The target is a CheY-like chemotaxis protein from Sphingomonas.

Target sequence: MNDLRTIILVEDDPDIAILAQLALTEIGGFEVTHYGSGPALLEDSAAIVPDLYLLDYRLPDMTGEELLARLREDPQSAAVPAIFMTASLMPDRIKALKVAGAMDVIAKPFDPLTLADELRARFRNAQS

Starting binder sequence: SVSPKLRSLLRIFYRFMRKKWEENRGSMSPEEKREMAEFIMKLADELIAYEPGFRGEAEVIKALAREILAN

Predicted structure:
Amino acid sequence: MNDLRTIILVEDDPDIAILAQLALTEIGGFEVTHYGSGPALLEDSAAIVPDLYLLDYRLPDMTGEELLARLREDPQSAAVPAIFMTASLMPDRIKALKVAGAMDVIAKPFDPLTLADELRARFRNAQS
Amino acid sequence: SVSPKLRSLLRIFYRFMRKKWEENRGSMSPEEKREMAEFIMKLADELIAYEPGFRGEAEVIKALAREILAN
């Protein structure tokens, strides 16, 4: 069982990004790399291969589903699990995201005190 | 012995929620105000359980929730 250690966060809202980064690093002890857009991540030839992608569902340049599909095209990142952050927890939306290959979803707004534990629990469940 | 970084996270969280309240208060329904206040209040309660030394921060956060419910 691999421990969750490294996270790539894709989030275009700088306030949400800072809050998530602090919650995940200071409470969770994770190493977090942040990109402000899907293209920024996809175009970074030096990007690490993380243990988890945490992706905003609504991104300005592409949908979160499109970003995940693009990550799946690269053999180095194709097997990395992804969790979407979404304001909509409607069952049809959640089902569509899981059909698209997402491991799970996290509601926005998220609780900064529990975010790290929520990610860790979801990651461990998928690994077992 | 509360971490300075955790204190910073809480200050950023407070500013974010206050900004959201101030920007949206004129267009929020009573139900939306109640939902925002309940989210904030729940976090304040969790903070006290997580770290009792954060009682002061929790009270500041609760005051925002009460302000939202009163307006």

Every structure and every verdict on binding here comes from a computed prediction, not from a measurement.

## Variant 1: L6Q

The starting binder is the first reference. Its L6, in helix 1, only grazes target L113. After L6Q, is the binder predicted to bind more or less avidly?

Result: Less avidly, it seems, so L6 stays. The variant cannot be placed reliably on the target. Leucine may provide nonpolar packing that glutamine cannot, though its faint contact explains little.

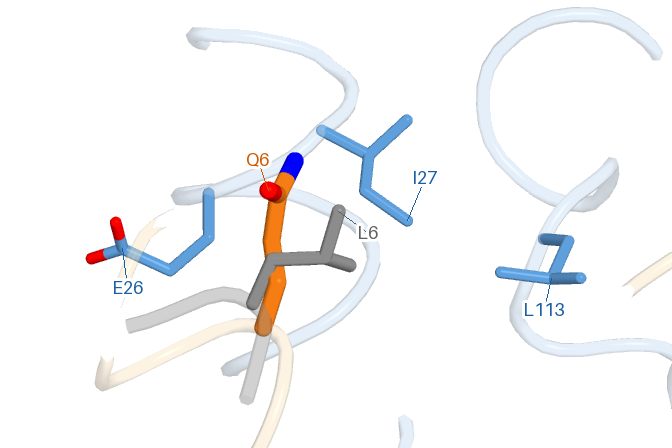
L6Q near target E26, I27 and L113, with the old side chain gray, the new one orange and target residues blue. Here and below, any dashes link polar atoms that lie close in one sampled model; only those that persist from model to model count as bonds in the text.

## Variant 2: S8E and L43V

Binder S8, in helix 1, has no lasting contact with the target, while L43, in helix 2, rests on target loop residues P112 and L113. Which way does predicted affinity move with S8E and L43V?

Result: Sharply upward, and this becomes the reference. E8 reaches target L22, V43 meets target D111 as well as P112 and L113, and binder K42 gains a salt bridge to D111. The smaller valine may let helix 2 settle against the loop, but either change could be responsible.

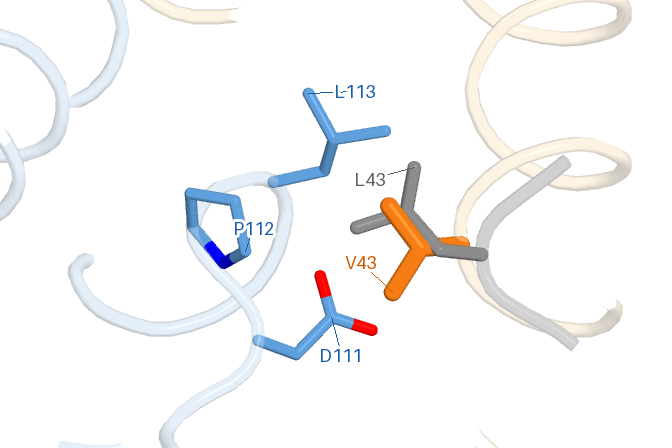
L43V beside target D111, P112 and L113.

## Variant 3: L6F and E46K

Binder L6 brushes target I27 and L113, and E46, in helix 2, sits near the like-charged target D111. Is pairing L6F with E46K harmful or helpful?

Result: Very harmful to predicted binding, and neither is kept. F6 lies against target I27 and L113, while K46 forms a salt bridge with target D111 and touches T114. Binder K42 loses its own bridge to D111, so the lysines may compete for one partner, although the bulkier F6 could also be at fault.

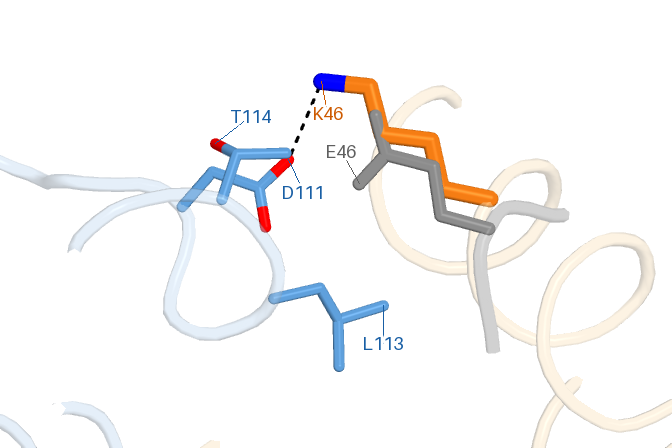
E46K with target D111, L113 and T114.

## Variant 4: V43I and E46K

Binder V43 contacts target D111, P112 and L113, with E46 again close to D111. Is the variant with V43I and E46K a poorer binder than the reference?

Result: Yes, a far poorer one in the prediction, and the reference stands. No trustworthy bound arrangement emerges. E46K is common to this setback and the previous one, which casts suspicion on it without isolating it.

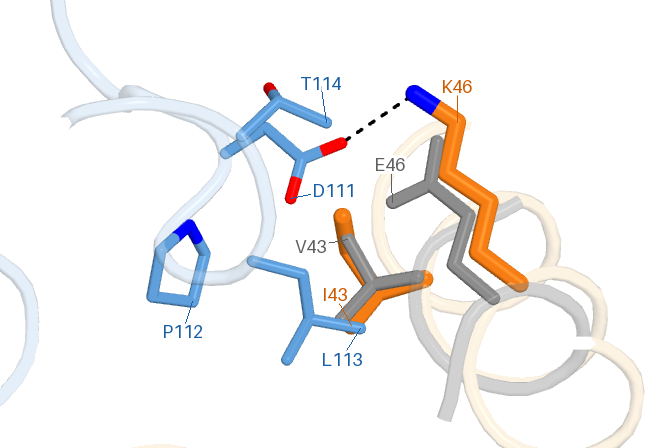
V43I and E46K beside target D111, P112, L113 and T114.

## Variant 5: F16V

Binder F16, in helix 1, leans on target I16. After F16V, should we expect more or less avid binding?

Result: More avid, by the prediction, and the change is carried forward. V16 keeps the contact with target I16 and adds D15. A compact nonpolar side chain probably fits against this target helix more easily than an aromatic ring.

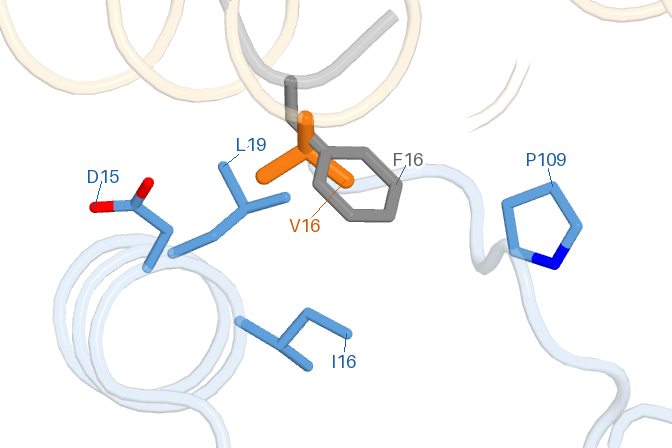
F16V among target D15, I16, L19 and P109.

## Variant 6: I12A

One helical turn away, binder I12 touches target D15, I18 and L19. In which direction does affinity move with I12A?

Result: Upward, as modelled, giving a new reference. A12 touches only target L19. Fewer contacts do not explain a gain, but a lone methyl group may allow the two helices to sit together with less crowding.

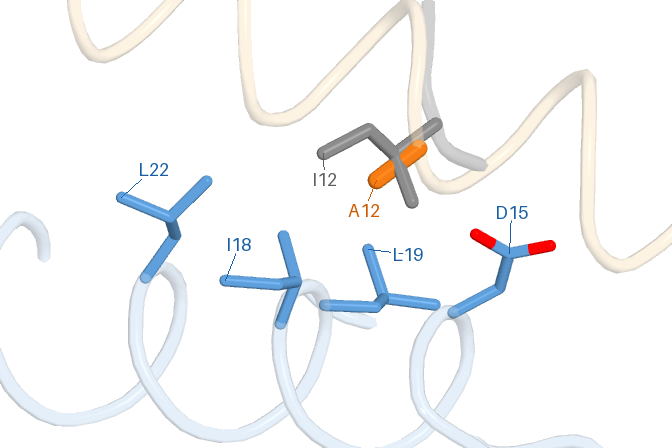
I12A facing target D15, I18, L19 and L22.

## Variant 7: K20R and F54L

Binder K20, in helix 1, lies against target P109, whereas F54, in helix 3, makes no consistent target contact. Are K20R and F54L together harmful or helpful?

Result: Helpful to predicted binding, apparently, and both join the reference. R20 still meets P109, and L54 remains off the interface. Elsewhere, binder E46 now touches target L113, and binder Y50 reaches target I27 and L113. This suggests a shift in helix 2 that cannot be assigned to either change alone.

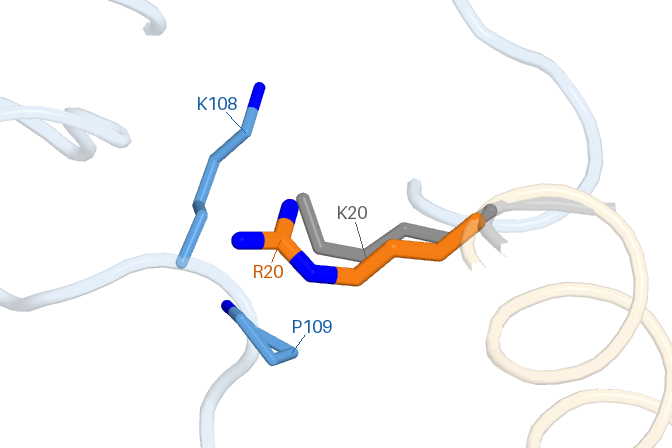
K20R next to target K108 and P109.

## Variant 8: L9Y

Binder L9, in helix 1, nestles among target L19, L22, A23 and P112. Is the L9Y variant expected to bind more poorly than the reference?

Result: Yes, far more poorly, so L9 stays. Y9 retains target L19, L22 and P112 but loses A23. Binder F13 also parts from target P112, and binder V43 from target D111. The large ring and its hydroxyl probably fit this nonpolar pocket badly and displace neighboring contacts.

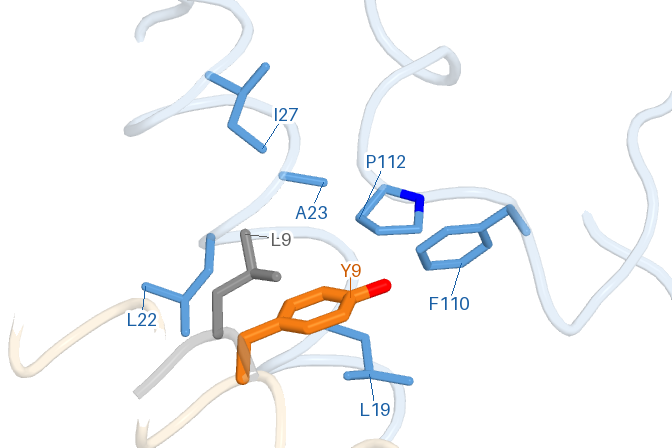
L9Y amid target L19, L22, A23, I27, F110 and P112.

## Variant 9: R15E

Binder R15, in helix 1, lies along target D15 and forms a salt bridge with it. After R15E, does the binder hold the target more or less avidly?

Result: Less avidly, the prediction suggests, and R15 is retained. E15 hardly reaches D15. Binder L9 trades target A23 for I27, while binder K5 and E46 lose target L22 and L113, respectively. Replacing attraction with repulsion is the likely cause.

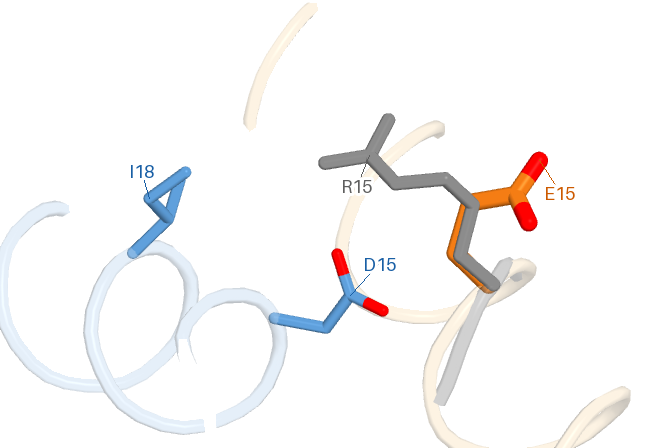
R15E opposite target D15 and I18.

## Variant 10: E46I

Binder E46 touches target L113 and still sits near the negative charge of target D111. Where does computed affinity go with E46I?

Result: Steeply downward, and the change is dropped. The modelled complex is too uncertain to read contacts from. Despite the apparent repulsion, glutamate seems useful here, perhaps because it steadies binder K42 one turn away.

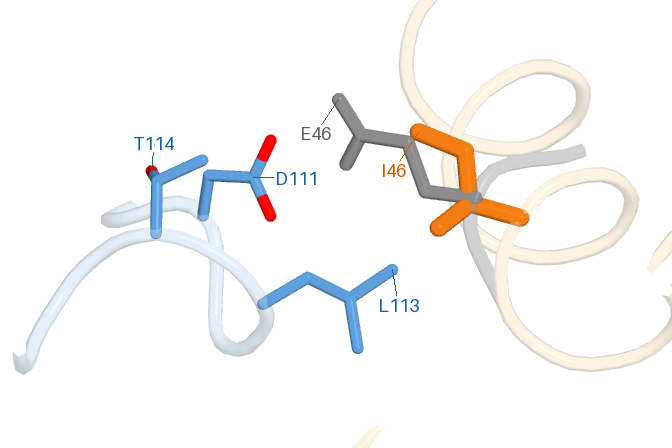
E46I near target D111, L113 and T114.

## Variant 11: L9W and F39N

Binder L9 occupies the pocket of target L19, L22, A23 and P112, and F39, in helix 2, covers target P109, F110 and D111. Is combining L9W with F39N harmful or helpful?

Result: Very harmful, by the prediction, and the reference holds. No dependable binding geometry is found. Tryptophan may overfill the pocket, as tyrosine seemed to, and asparagine gives up a broad nonpolar surface, but their effects cannot be separated.

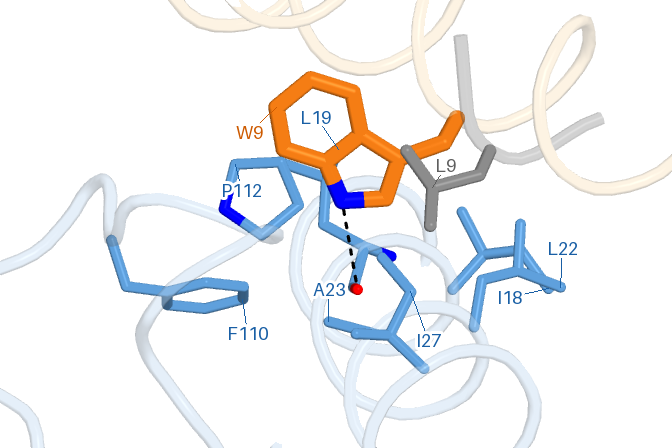
L9W with target I18, L19, L22, A23, I27, F110 and P112.

## Variant 12: V16K

Binder V16 now contacts target D15, I16 and L19. Is the V16K variant a poorer binder than the reference?

Result: Yes, it is predicted to be much poorer, so V16 remains. K16 forms a salt bridge with target D13 and keeps D15 and I16, but loses L19. Binder K19 gives up its bridge to D13, and binder R15 its packing against D15. The new charge pair seems merely to replace an existing one, at the cost of nonpolar contact.

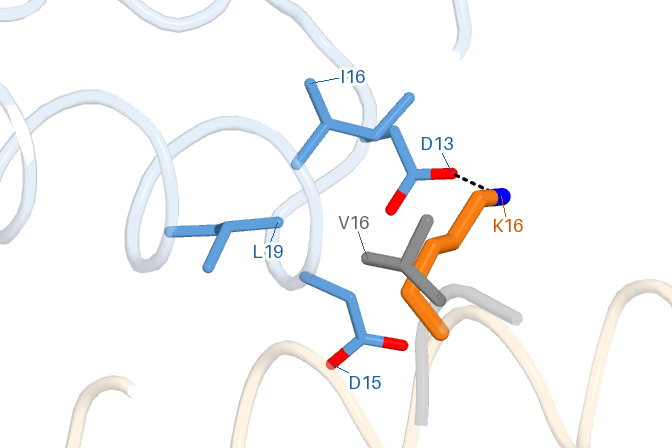
V16K beside target D13, D15, I16 and L19.

## Variant 13: Y50L

Binder Y50, in helix 2, rests on target I27 and L113. After Y50L, is binding more or less avid?

Result: Apparently neither; predicted binding looks about the same, and the reference keeps Y50. L50 only skims target L113, which suggests that the tyrosine's extra contacts contribute little.

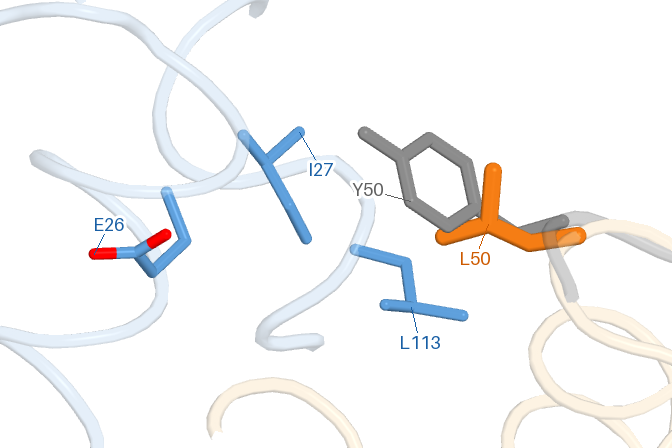
Y50L near target E26, I27 and L113.

## Variant 14: V16F and R20V

Binder V16 sits against target D15, I16 and L19, and R20 against target P109. Which direction does affinity take with V16F and R20V?

Result: Downward in the prediction, so neither is adopted. F16 touches target I16, L19, P109 and F110, V20 has no stable target contact, and binder Y50 loses target L113. The decline agrees with the earlier preference for valine over phenylalanine, though shortening R20 may also matter.

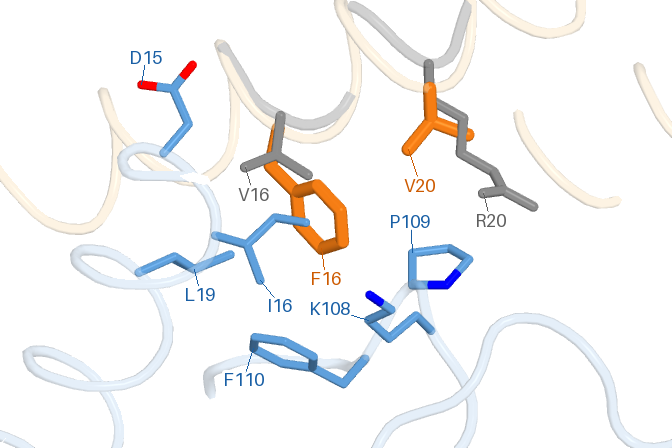
V16F and R20V with target D15, I16, L19, K108, P109 and F110.

## Variant 15: V16E

Binder V16 touches both the acidic D15 and the nonpolar I16 and L19 of the target. Is V16E harmful or helpful?

Result: Harmful to computed binding, apparently, and valine stays. E16 still meets target I16 and L19 but brings its negative charge close to target D13 and D15. Binder K19 gains a bridge to D15, binder L9 exchanges target L19 for I27, and binder K5 loses target L22. Repulsion and disturbed packing plausibly outweigh the gains.

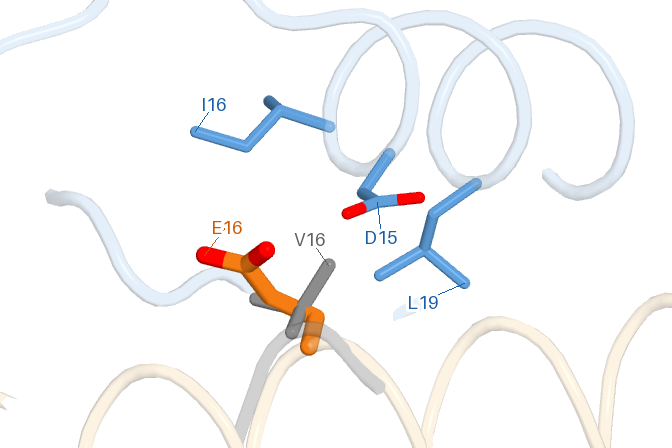
V16E facing target D15, I16 and L19.

## Variant 16: V60A

Binder V60, in helix 3, has no regular partner on the target. Does the V60A variant bind more poorly than the reference?

Result: No, it is predicted to be roughly equivalent, and the reference is unchanged. A60 does not engage the target either, so the smaller side chain is probably tolerated because it lies away from the interface.

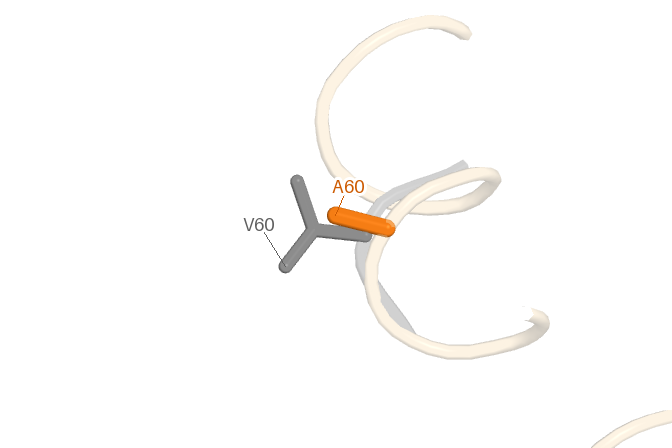
V60A, with no target residue near enough to be drawn.

## Variant 17: E8I and R15H

Binder E8 touches target L22, and R15 makes its salt bridge with target D15. After E8I and R15H, does the binder bind more or less avidly?

Result: Less avidly, as modelled, and both are set aside. I8 still meets L22, and H15 touches D15 without the salt bridge, while binder K5 gains one with target E26. Histidine is shorter than arginine and mostly uncharged, so the lost bridge is a plausible cause, though E8I may contribute.

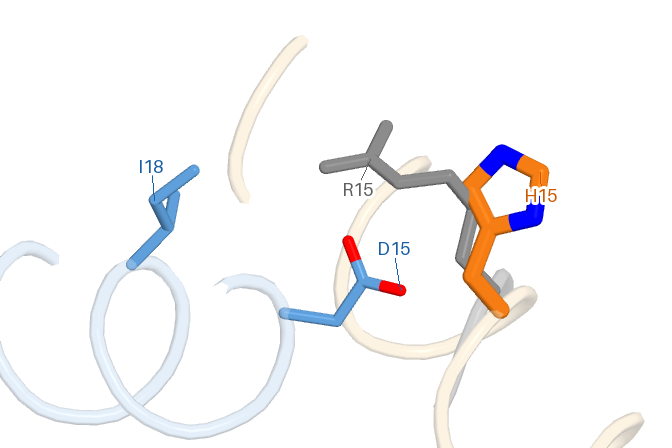
R15H next to target D15 and I18.

## Variant 18: M28R

Binder M28 lies in a loop and has no persistent target contact. Which way does predicted affinity move with M28R?

Result: Nowhere much; it stays put, as does the reference. R28 finds no target partner either. An added positive charge presumably offers little when it does not meet the target's acidic residues.

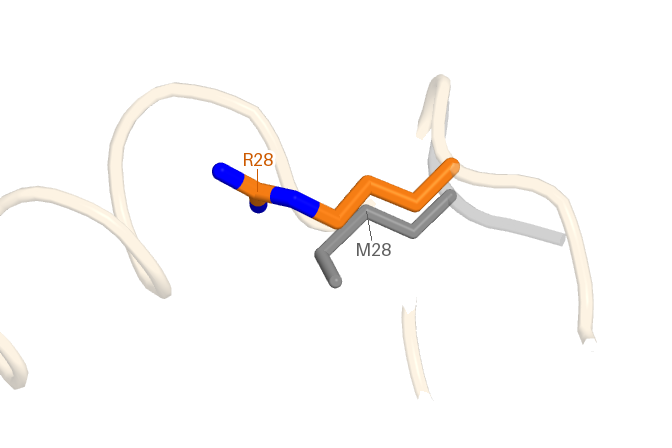
M28R, with no target residue close enough to show.

## Variant 19: K19R

Binder K19, in helix 1, forms a salt bridge with target D13. Is K19R harmful or helpful to predicted binding?

Result: Neither, apparently, so K19 stays. R19 bridges to both target D13 and D15 and also lies against D15. The added pairing may bring little because binder R15 already engages that aspartate.

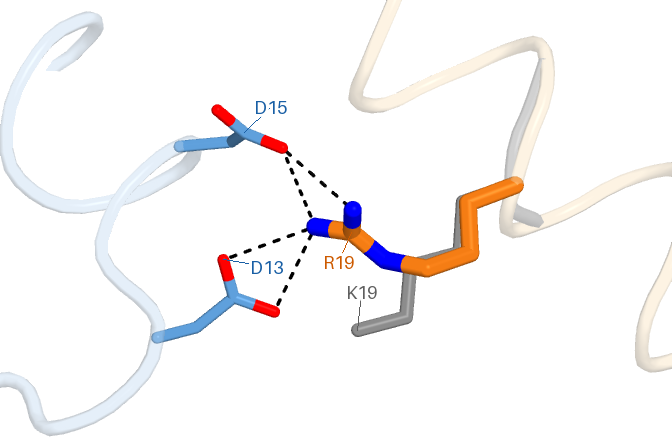
K19R beside target D13 and D15.

## What the target wants from a binder

The best design overall is variant 7, which carries S8E, I12A, F16V, K20R, L43V and F54L. It is predicted to bind far better than the start, and its interface is modelled with confidence.

Final binder sequence: SVSPKLRELLRAFYRVMRKRWEENRGSMSPEEKREMAEFIMKVADELIAYEPGLRGEAEVIKALAREILAN

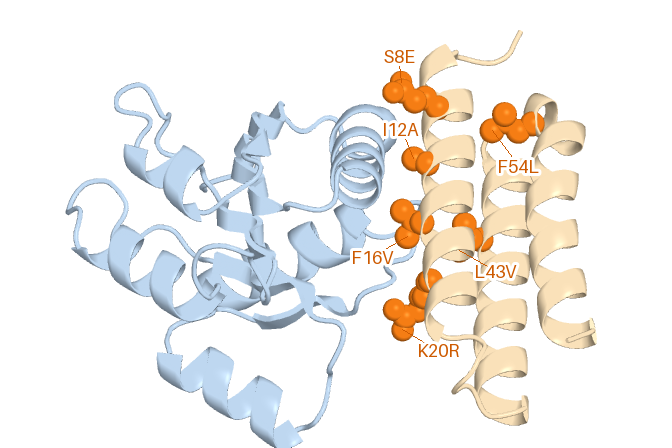
The whole final complex, with the target pale blue, the binder pale orange and side chains that differ from the start as orange spheres.

The predictions favor nonpolar side chains of fitting size along binder helix 1: leucine at position 9 in the pocket of target L19, L22, A23 and P112, alanine at 12 and valine at 16. Binder F13 adds packing against target L19 and P112, though it is never varied. Beside this strip, they favor positive residues facing the target's acids, with arginine at binder position 15 for target D15, and lysine or arginine at 19 for target D13.

On helix 2, the favored arrangement lays binder F39, V43 and L47 along the target loop from P109 to L113, with binder K42 paired to target D111 and glutamate retained at 46. Binder E8, R20, V43 and L54 belong to the best design, but each arrives with another change, so its own worth is uncertain. Binder positions 28, 50 and 60 tolerate the substitutions tried.

The predictions argue against large aromatic residues at binder position 9, bulk or either charge at 16, an acid at 15, glutamine at 6 and replacement of E46. An extra contact or salt bridge is not enough to make a change favorable, especially when it displaces one that a neighbor already makes.